A helical surface crowded with aspartate and glutamate poses an awkward chemical problem. Its carboxylates are comfortable in water, and a binder must accommodate them while reaching the few nonpolar side chains in between. The target here, a DUF222 domain-containing protein from Actinokineospora, presents such a surface.

Target sequence, possibly one domain of the protein: MPADSAALTQELAWTSLRGHPAPELFLTRLRAGIATWEAAIADLDAGGSAAAALDEVTGAFDMEADFADQTRDAIEMTRLDVGTAAHRFLVLLIPIRRDLIRANHRPVARLRKAVSLERRTQSRWRGPDGRAAAMVDRDLELEEVRVSAKAMLEEAATTADHLTRWRTST

Starting minibinder, 63 residues: SNEEYLREAIDIFLAALRMVQRKFGGKDPSAYRLGVSEAKKRLRSKARERGIPESRYAWALAQ

The predicted pose of the binder on its target:
């Protein structure tokens, strides 16, 4: 009956995507970006350098240029199978990728401020009280980074879970 | 919205107070007082950027 027709349509759409690298690469890169930030936050919590964390997380959700081309190719291919769940899934990846890249800019900019303060904590021209004051400012800025990054990572993790469940439910 | 922005700013402020207490509470009174003062300044600065009156977050500053 009609319910079985929808399930069959989704299976045929996912068959046309089977072996296409774009969905798997997207989820792999999304999860890698999340893991990169989680490791950087753990290192900061353990007293690690803000500069090292900045180097790790700059571009954390960037994806290869060929991913964008492969995604466009897959969309063009599946437009011939109009109305499929696979077509809708691919179309969703474009804005999701863009939003993730944009969302990464905010906590990175805040972390860059923390790096500047960290360099001030190492100045030989400051006395012990001046270095302590700079360290307090650095630590306060890192709390801003942690809160901003956690909000972004919660959204990213929810997105990854949603896309994974959607793909596997077919 | 300004209400979501203020809620986040207060959450950051309260997290900052917990960090300052953990690191300096009972160990370095000078750093403790500085950390509390700077955390309050950051909350006020964020609220002022959006024109949020102090009455909306004064309860948090009273910590």
């Amino acid at each position: 009956m009609p319910a079985d027709s929808a399930a069959l349509t989704q299976e045929l759409a996912w068959t046309s995507l089977r072996g296409h690298p774009a969905p798997e690469l997207f989820l792999t890169r999304l999860r890698a970006g999340i893991a990169t930030w989680e490791a950087a936050i753990a290192d900061l919590d353990a007293g690690g350098s803000a500069a090292a964390a900045l180097d790790e997380v700059t571009g954390a959700f960037d994806m290869e240029a060929d991913f964008a081309d492969q995604t466009r190719d897959a969309i063009e291919m599946t437009r011939l199978d109009v109305g499929t769940a696979a077509h809708r899934f691919l179309v969703l990846l474009i804005p999701i990728r863009r939003d993730l890249i944009r969302a990464n800019h905010r906590p990175v900019a805040r972390l860059r401020k923390a790096v500047s303060l960290e360099r001030r904590t190492q100045s030989r021209w400051r006395g012990p009280d001046g270095r302590a004051a700079a360290m307090v400012d650095r630590d306060l800025e890192l709390e801003e980074v942690r809160v901003s990054a956690k909000a972004m990572l919660e959204e990213a993790a929810t997105t990854a879970d949603h896309l994974t469940r959607w793909r596997t439910s077919t | 919205s300004n209400e979501e922005y203020l809620r986040e700013a207060i959450d950051i402020f309260l997290a900052a107070l917990r960090m300052v207490q953990r690191k300096f509470g009972g160990k370095d009174p000078s750093a403790y007082r500085l950390g509390v003062s700077e955390a309050k300044k950051r909350l006020r600065s964020k609220a002022r950027e959006r024109g949020i009156p102090e009455s909306r977050y004064a309860w948090a500053l009273a910590q």

All structures and binding effects here are model predictions, and experiments might show something different.

In the starting design, helix 1 presents Ile12, Met19, Lys23 and Phe24 to the target, while helix 2 presents Leu34, Glu38, Arg42 and Lys46. Each mutant is made from, and compared with, the best design so far, called the incumbent.

K46Y is predicted to diminish binding. Binder Lys46 forms a salt bridge with target Glu144, though it also lies near the positive Arg110. Tyrosine removes attraction and repulsion together, and the mutant has no reliable pose, so the bridge may be the more important of the two.

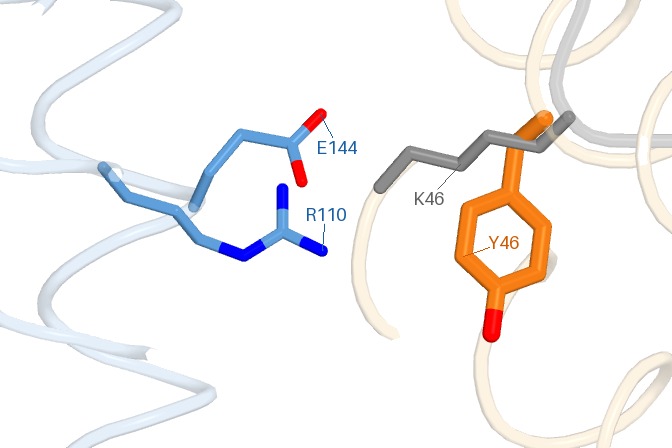
K46Y laid onto the earlier pose, with the old side chain gray, the new one orange, and target Arg110 and Glu144 blue. Throughout, dashed lines are the polar contacts of just the one model drawn; the text follows the consensus of the predictions, so the two can differ.

The K23R mutant is predicted to bind more weakly. Binder Lys23 pairs with target Asp139, and although arginine keeps the charge, the complex is no longer modelled with confidence. The contacts do not explain why.

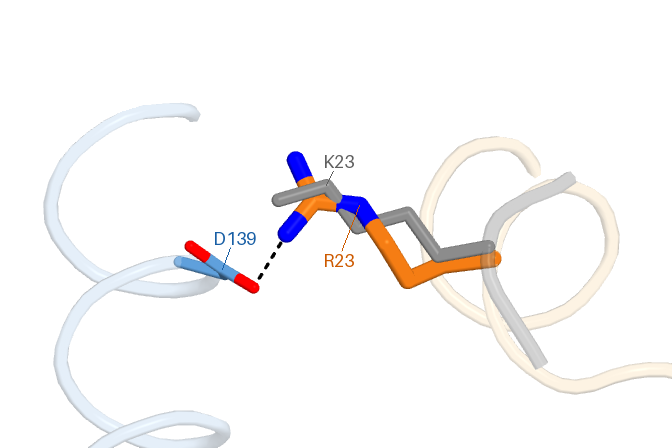
K23R beside target Asp139.

M19R is predicted to be damaging. The binder's methionine rests against target Asp139, Leu140 and Glu143. Arginine might seem to suit those acids, but no dependable pose emerges, perhaps because its charged group fits poorly beside the leucine.

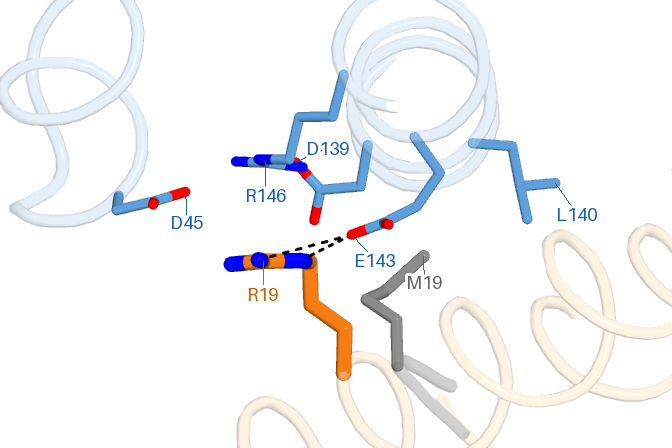
M19R with target Asp45, Asp139, Leu140, Glu143 and Arg146.

With R42L, weaker binding is predicted. Binder Arg42 hydrogen-bonds to the backbone of target Asp137, lies against Leu140 and Glu141, and forms salt bridges with Glu141 and Glu144. Leucine can offer only nonpolar contact, which may be why this mutant's placement is uncertain.

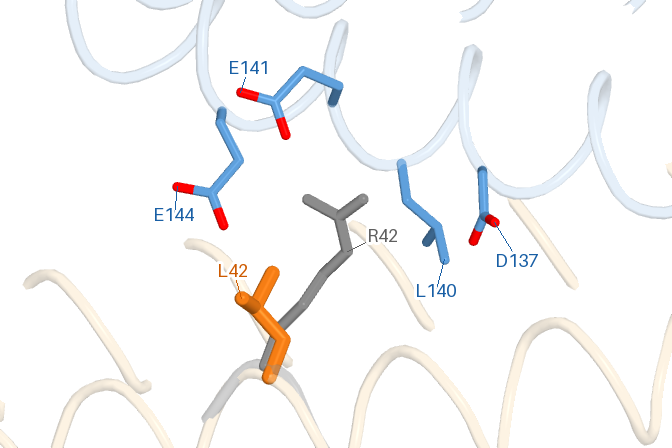
R42L laid onto the earlier pose, with target Asp137, Leu140, Glu141 and Glu144.

M19F is predicted to diminish binding. Phenylalanine keeps the position hydrophobic, yet yields no trustworthy pose. A rigid ring may be unable to follow the target surface around Leu140 as a flexible methionine does.

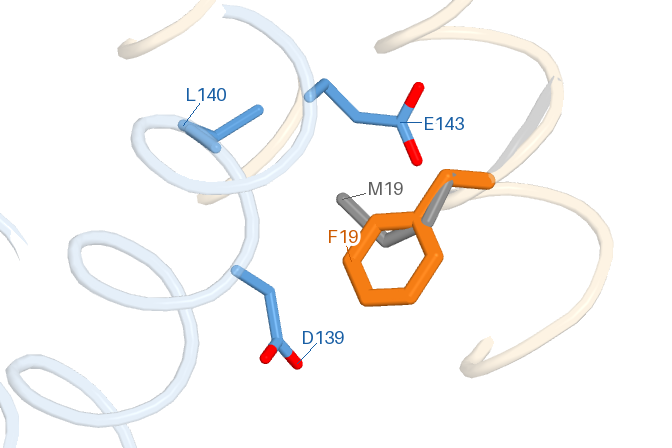
M19F overlaid on the earlier pose, near target Asp139, Leu140 and Glu143.

The M19I mutant is predicted to bind more weakly. Isoleucine is close to methionine in volume but branches near the backbone, and its contacts cannot be assigned with confidence. Taken together, the substitutions at binder position 19 suggest a need for a slender, uncharged side chain.

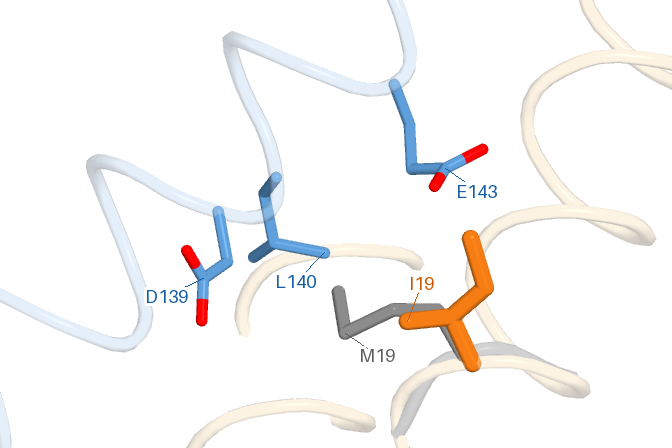
M19I overlaid on the earlier pose, near target Asp139, Leu140 and Glu143.

E38N is predicted to boost binding greatly. Binder Glu38 puts a negative charge close to target Asp137, whereas asparagine hydrogen-bonds to that residue. The likely benefit is twofold: the neutral amide removes a repulsion and supplies a hydrogen-bond donor. This mutant becomes the incumbent.

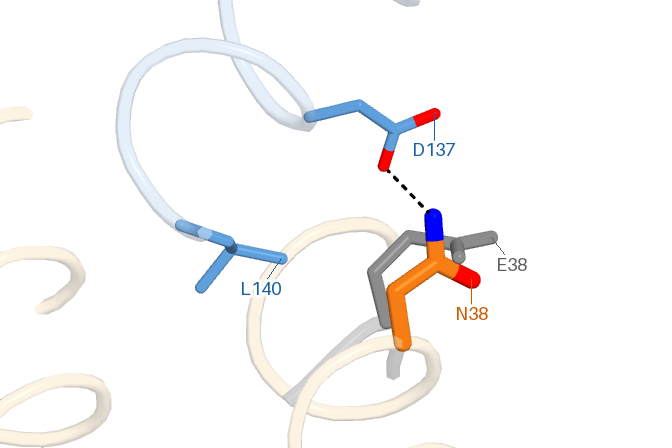
E38N with target Asp137 and Leu140.

G35M is predicted to be severely damaging. Gly35, on binder helix 2, only grazes target Val136 and Leu140, and with methionine there the complex has no convincing arrangement. Sparse contact need not mean spare room, since glycine may be what lets the helices approach closely.

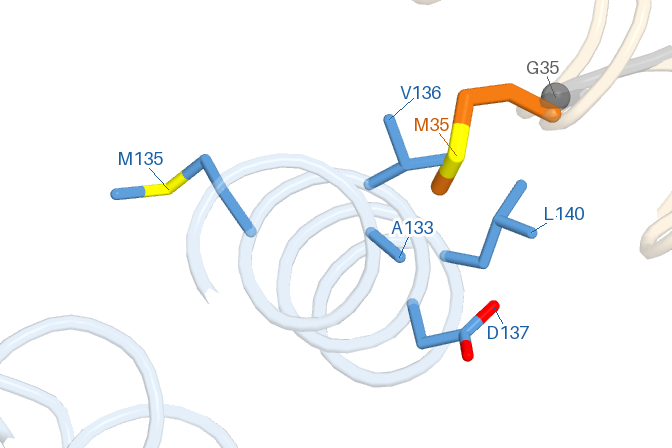
G35M laid onto the earlier pose, among target Ala133, Met135, Val136, Asp137 and Leu140.

For L34W, the prediction is much weaker binding. Binder Leu34 covers a small nonpolar patch formed by target Ala133 and Val136. The mutant cannot be placed reliably, plausibly because the indole is too bulky for that space.

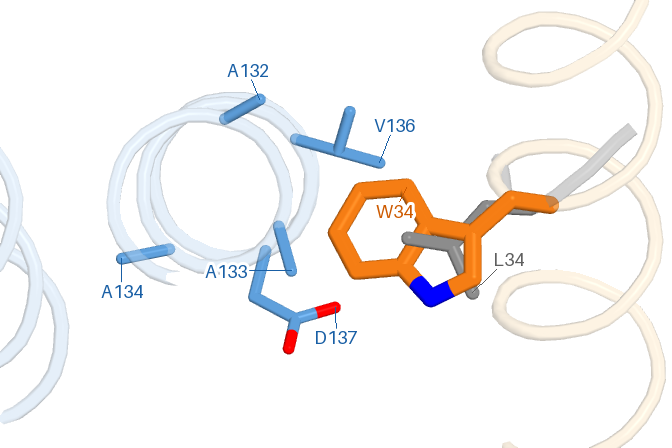
L34W overlaid on the earlier pose, with target residues including Ala133 and Val136.

L34V is predicted to diminish binding sharply. The shorter valine loses target Ala133 and scarcely reaches Val136, while elsewhere binder Lys46 comes near the like charge of target Arg110. With both a larger and a smaller hydrophobe faring badly, position 34 appears to depend on fit.

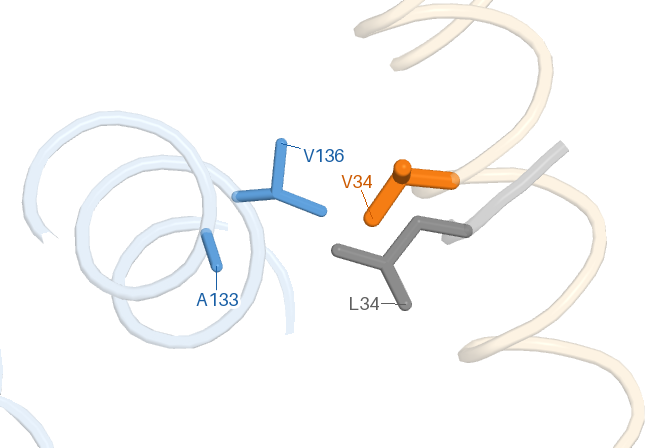
L34V beside target Ala133 and Val136.

The R42H mutant is predicted to bind far more weakly. In the incumbent, Arg42 engages target Leu140, Glu141 and the Asp137 backbone. With histidine the binder adopts a different pose, in which the ring lies against target Met135 and Asp139 and hydrogen-bonds to the latter. Like leucine, histidine lacks arginine's reach and dependable charge, which probably help hold the original pose.

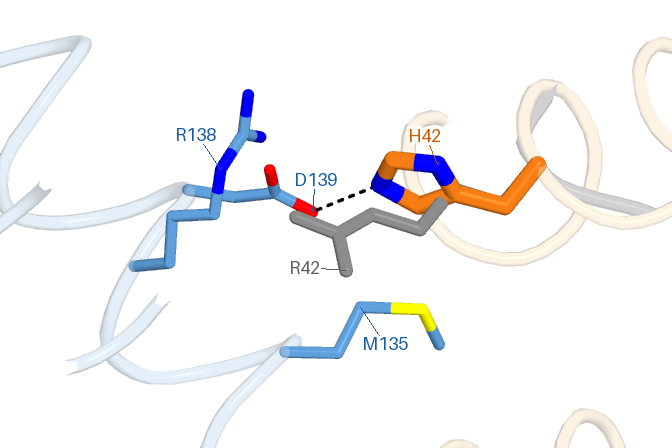
R42H with the old binder laid onto the new pose, near target Met135, Arg138 and Asp139.

F24Y is predicted to be advantageous. The binder's ring keeps its contact with target Val136, and the added hydroxyl hydrogen-bonds to Asp139. Tyrosine seems well suited to this boundary between nonpolar and acidic surface. The incumbent is now F24Y/E38N.

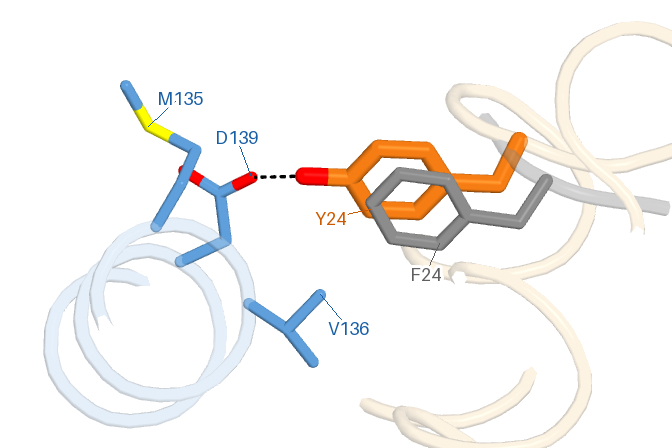
F24Y with target Met135, Val136 and Asp139.

F13A is predicted to be tolerated, leaving binding about the same. Neither side chain at this position on binder helix 1 makes lasting contact with the target. Binder Lys23 is no longer close to the like charge of target Arg138, but no clear benefit follows, and the incumbent keeps Phe13.

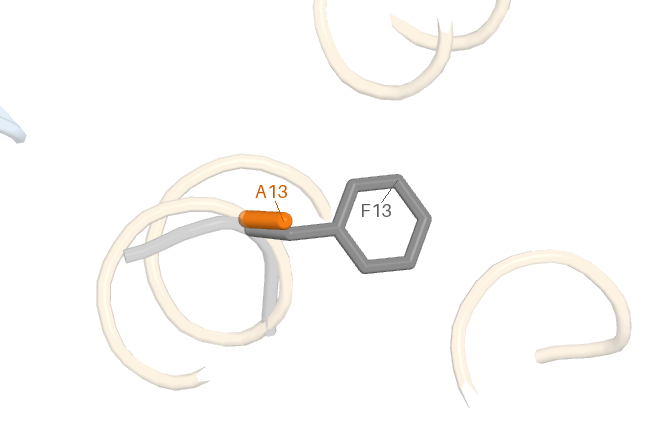
F13A, with no target residue close enough to be drawn.

The A16Q mutant is predicted to bind more tightly. Ala16, on binder helix 1, merely brushes target Leu140 and Glu143. Glutamine settles against both and hydrogen-bonds to the Leu140 backbone, apparently filling a gap while satisfying its own amide. Binder Lys23 also loses its proximity to target Arg138, although the same change brings no evident gain in F13A. The incumbent becomes A16Q/F24Y/E38N.

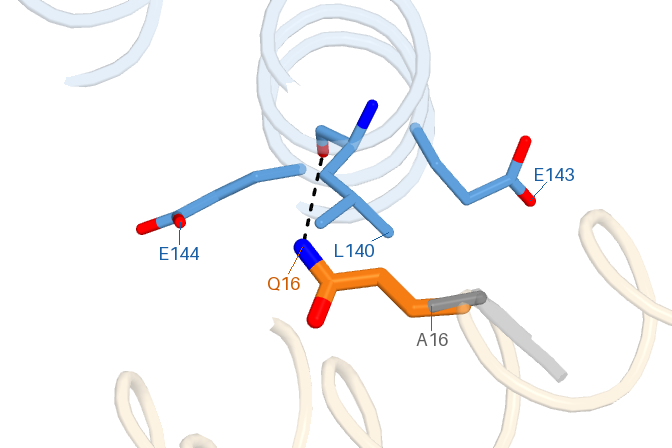
A16Q with target Leu140, Glu143 and Glu144.

Q16G is predicted to diminish binding. Glycine gives up the hydrogen bond and most of the contact with target Leu140 and Glu143, and binder Ala15 also loses Glu143. Binder Arg42 is no longer near target Arg110, but that relief seems insufficient. The result supports a role for the glutamine side chain, though glycine may also loosen the helix.

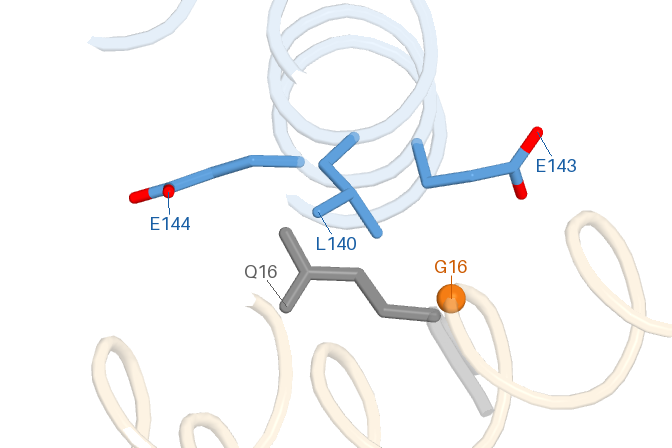
Q16G with target Leu140, Glu143 and Glu144.

A15L is predicted to be damaging. Binder Ala15 sits snugly against target Glu143, whereas leucine only skims Glu143 and Val147. A salt bridge between binder Glu8 and target Arg106 also disappears, suggesting that the extra bulk nudges helix 1 out of position.

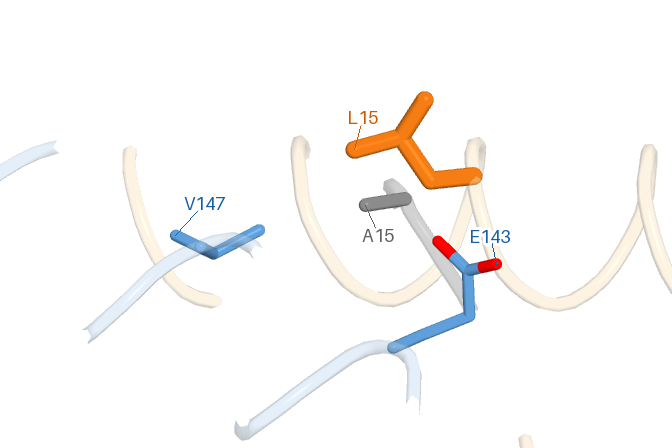
A15L beside target Glu143 and Val147.

With K23H, predicted binding is essentially unchanged. Binder Lys23 lies against target Asp139 and forms a salt bridge with it, while histidine hardly meets that residue. The bridge thus looks dispensable in this background, possibly because binder Tyr24 also engages Asp139. The incumbent retains lysine.

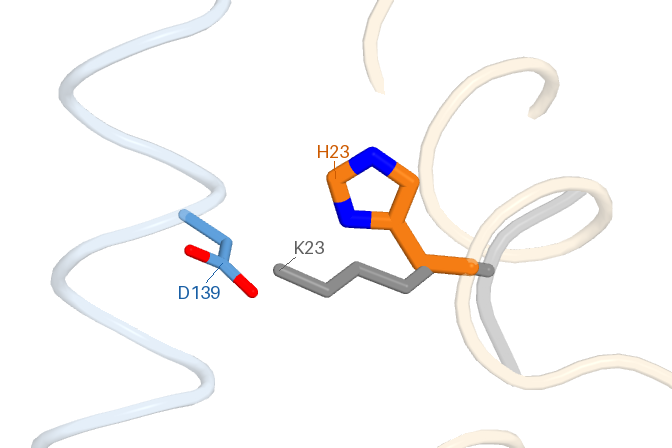
K23H beside target Asp139.

The best design of the series is A16Q/F24Y/E38N, which has a confidently modelled interface and is predicted to bind far more tightly than the starting design.

Its sequence: SNEEYLREAIDIFLAQLRMVQRKYGGKDPSAYRLGVSNAKKRLRSKARERGIPESRYAWALAQ

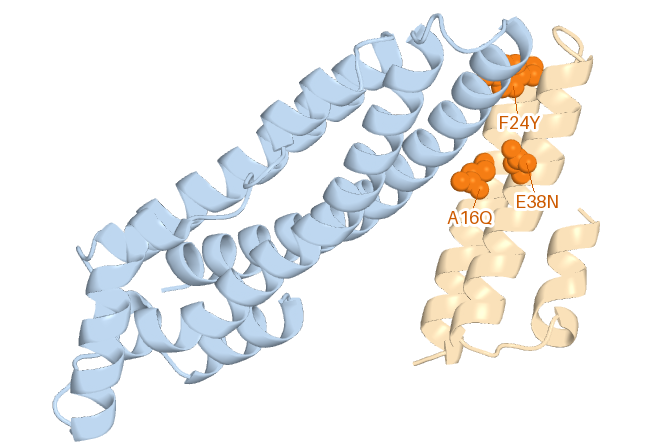
The whole final complex, with the target pale blue, the binder pale orange, and the side chains that differ from the start as orange spheres.

Against this target, the predictions favor a binder that covers the nonpolar side chains closely and meets the surrounding acids with hydrogen-bond donors or positive charges. On binder helix 2, that means a neutral amide at position 38 facing target Asp137, the source of the largest predicted gain. It also means arginine at 42 for target Glu141 and Glu144, lysine at 46 for Glu144, leucine at 34 over Ala133 and Val136, and glycine at 35.

On binder helix 1, they favor glutamine at 16 and methionine at 19 around target Leu140, tyrosine at 24 spanning Val136 and Asp139, and a small alanine at 15. Binder Glu8 and Ile12 also make contacts, though their importance is untested, while position 13 accepts alanine and position 23 accepts histidine. The predictions argue against an acid at 38, added bulk at 15 or 35, and shorter, neutral side chains at 42. They also disfavor glycine at 16 and several swaps that look conservative on paper: isoleucine at 19, arginine at 23 and valine at 34.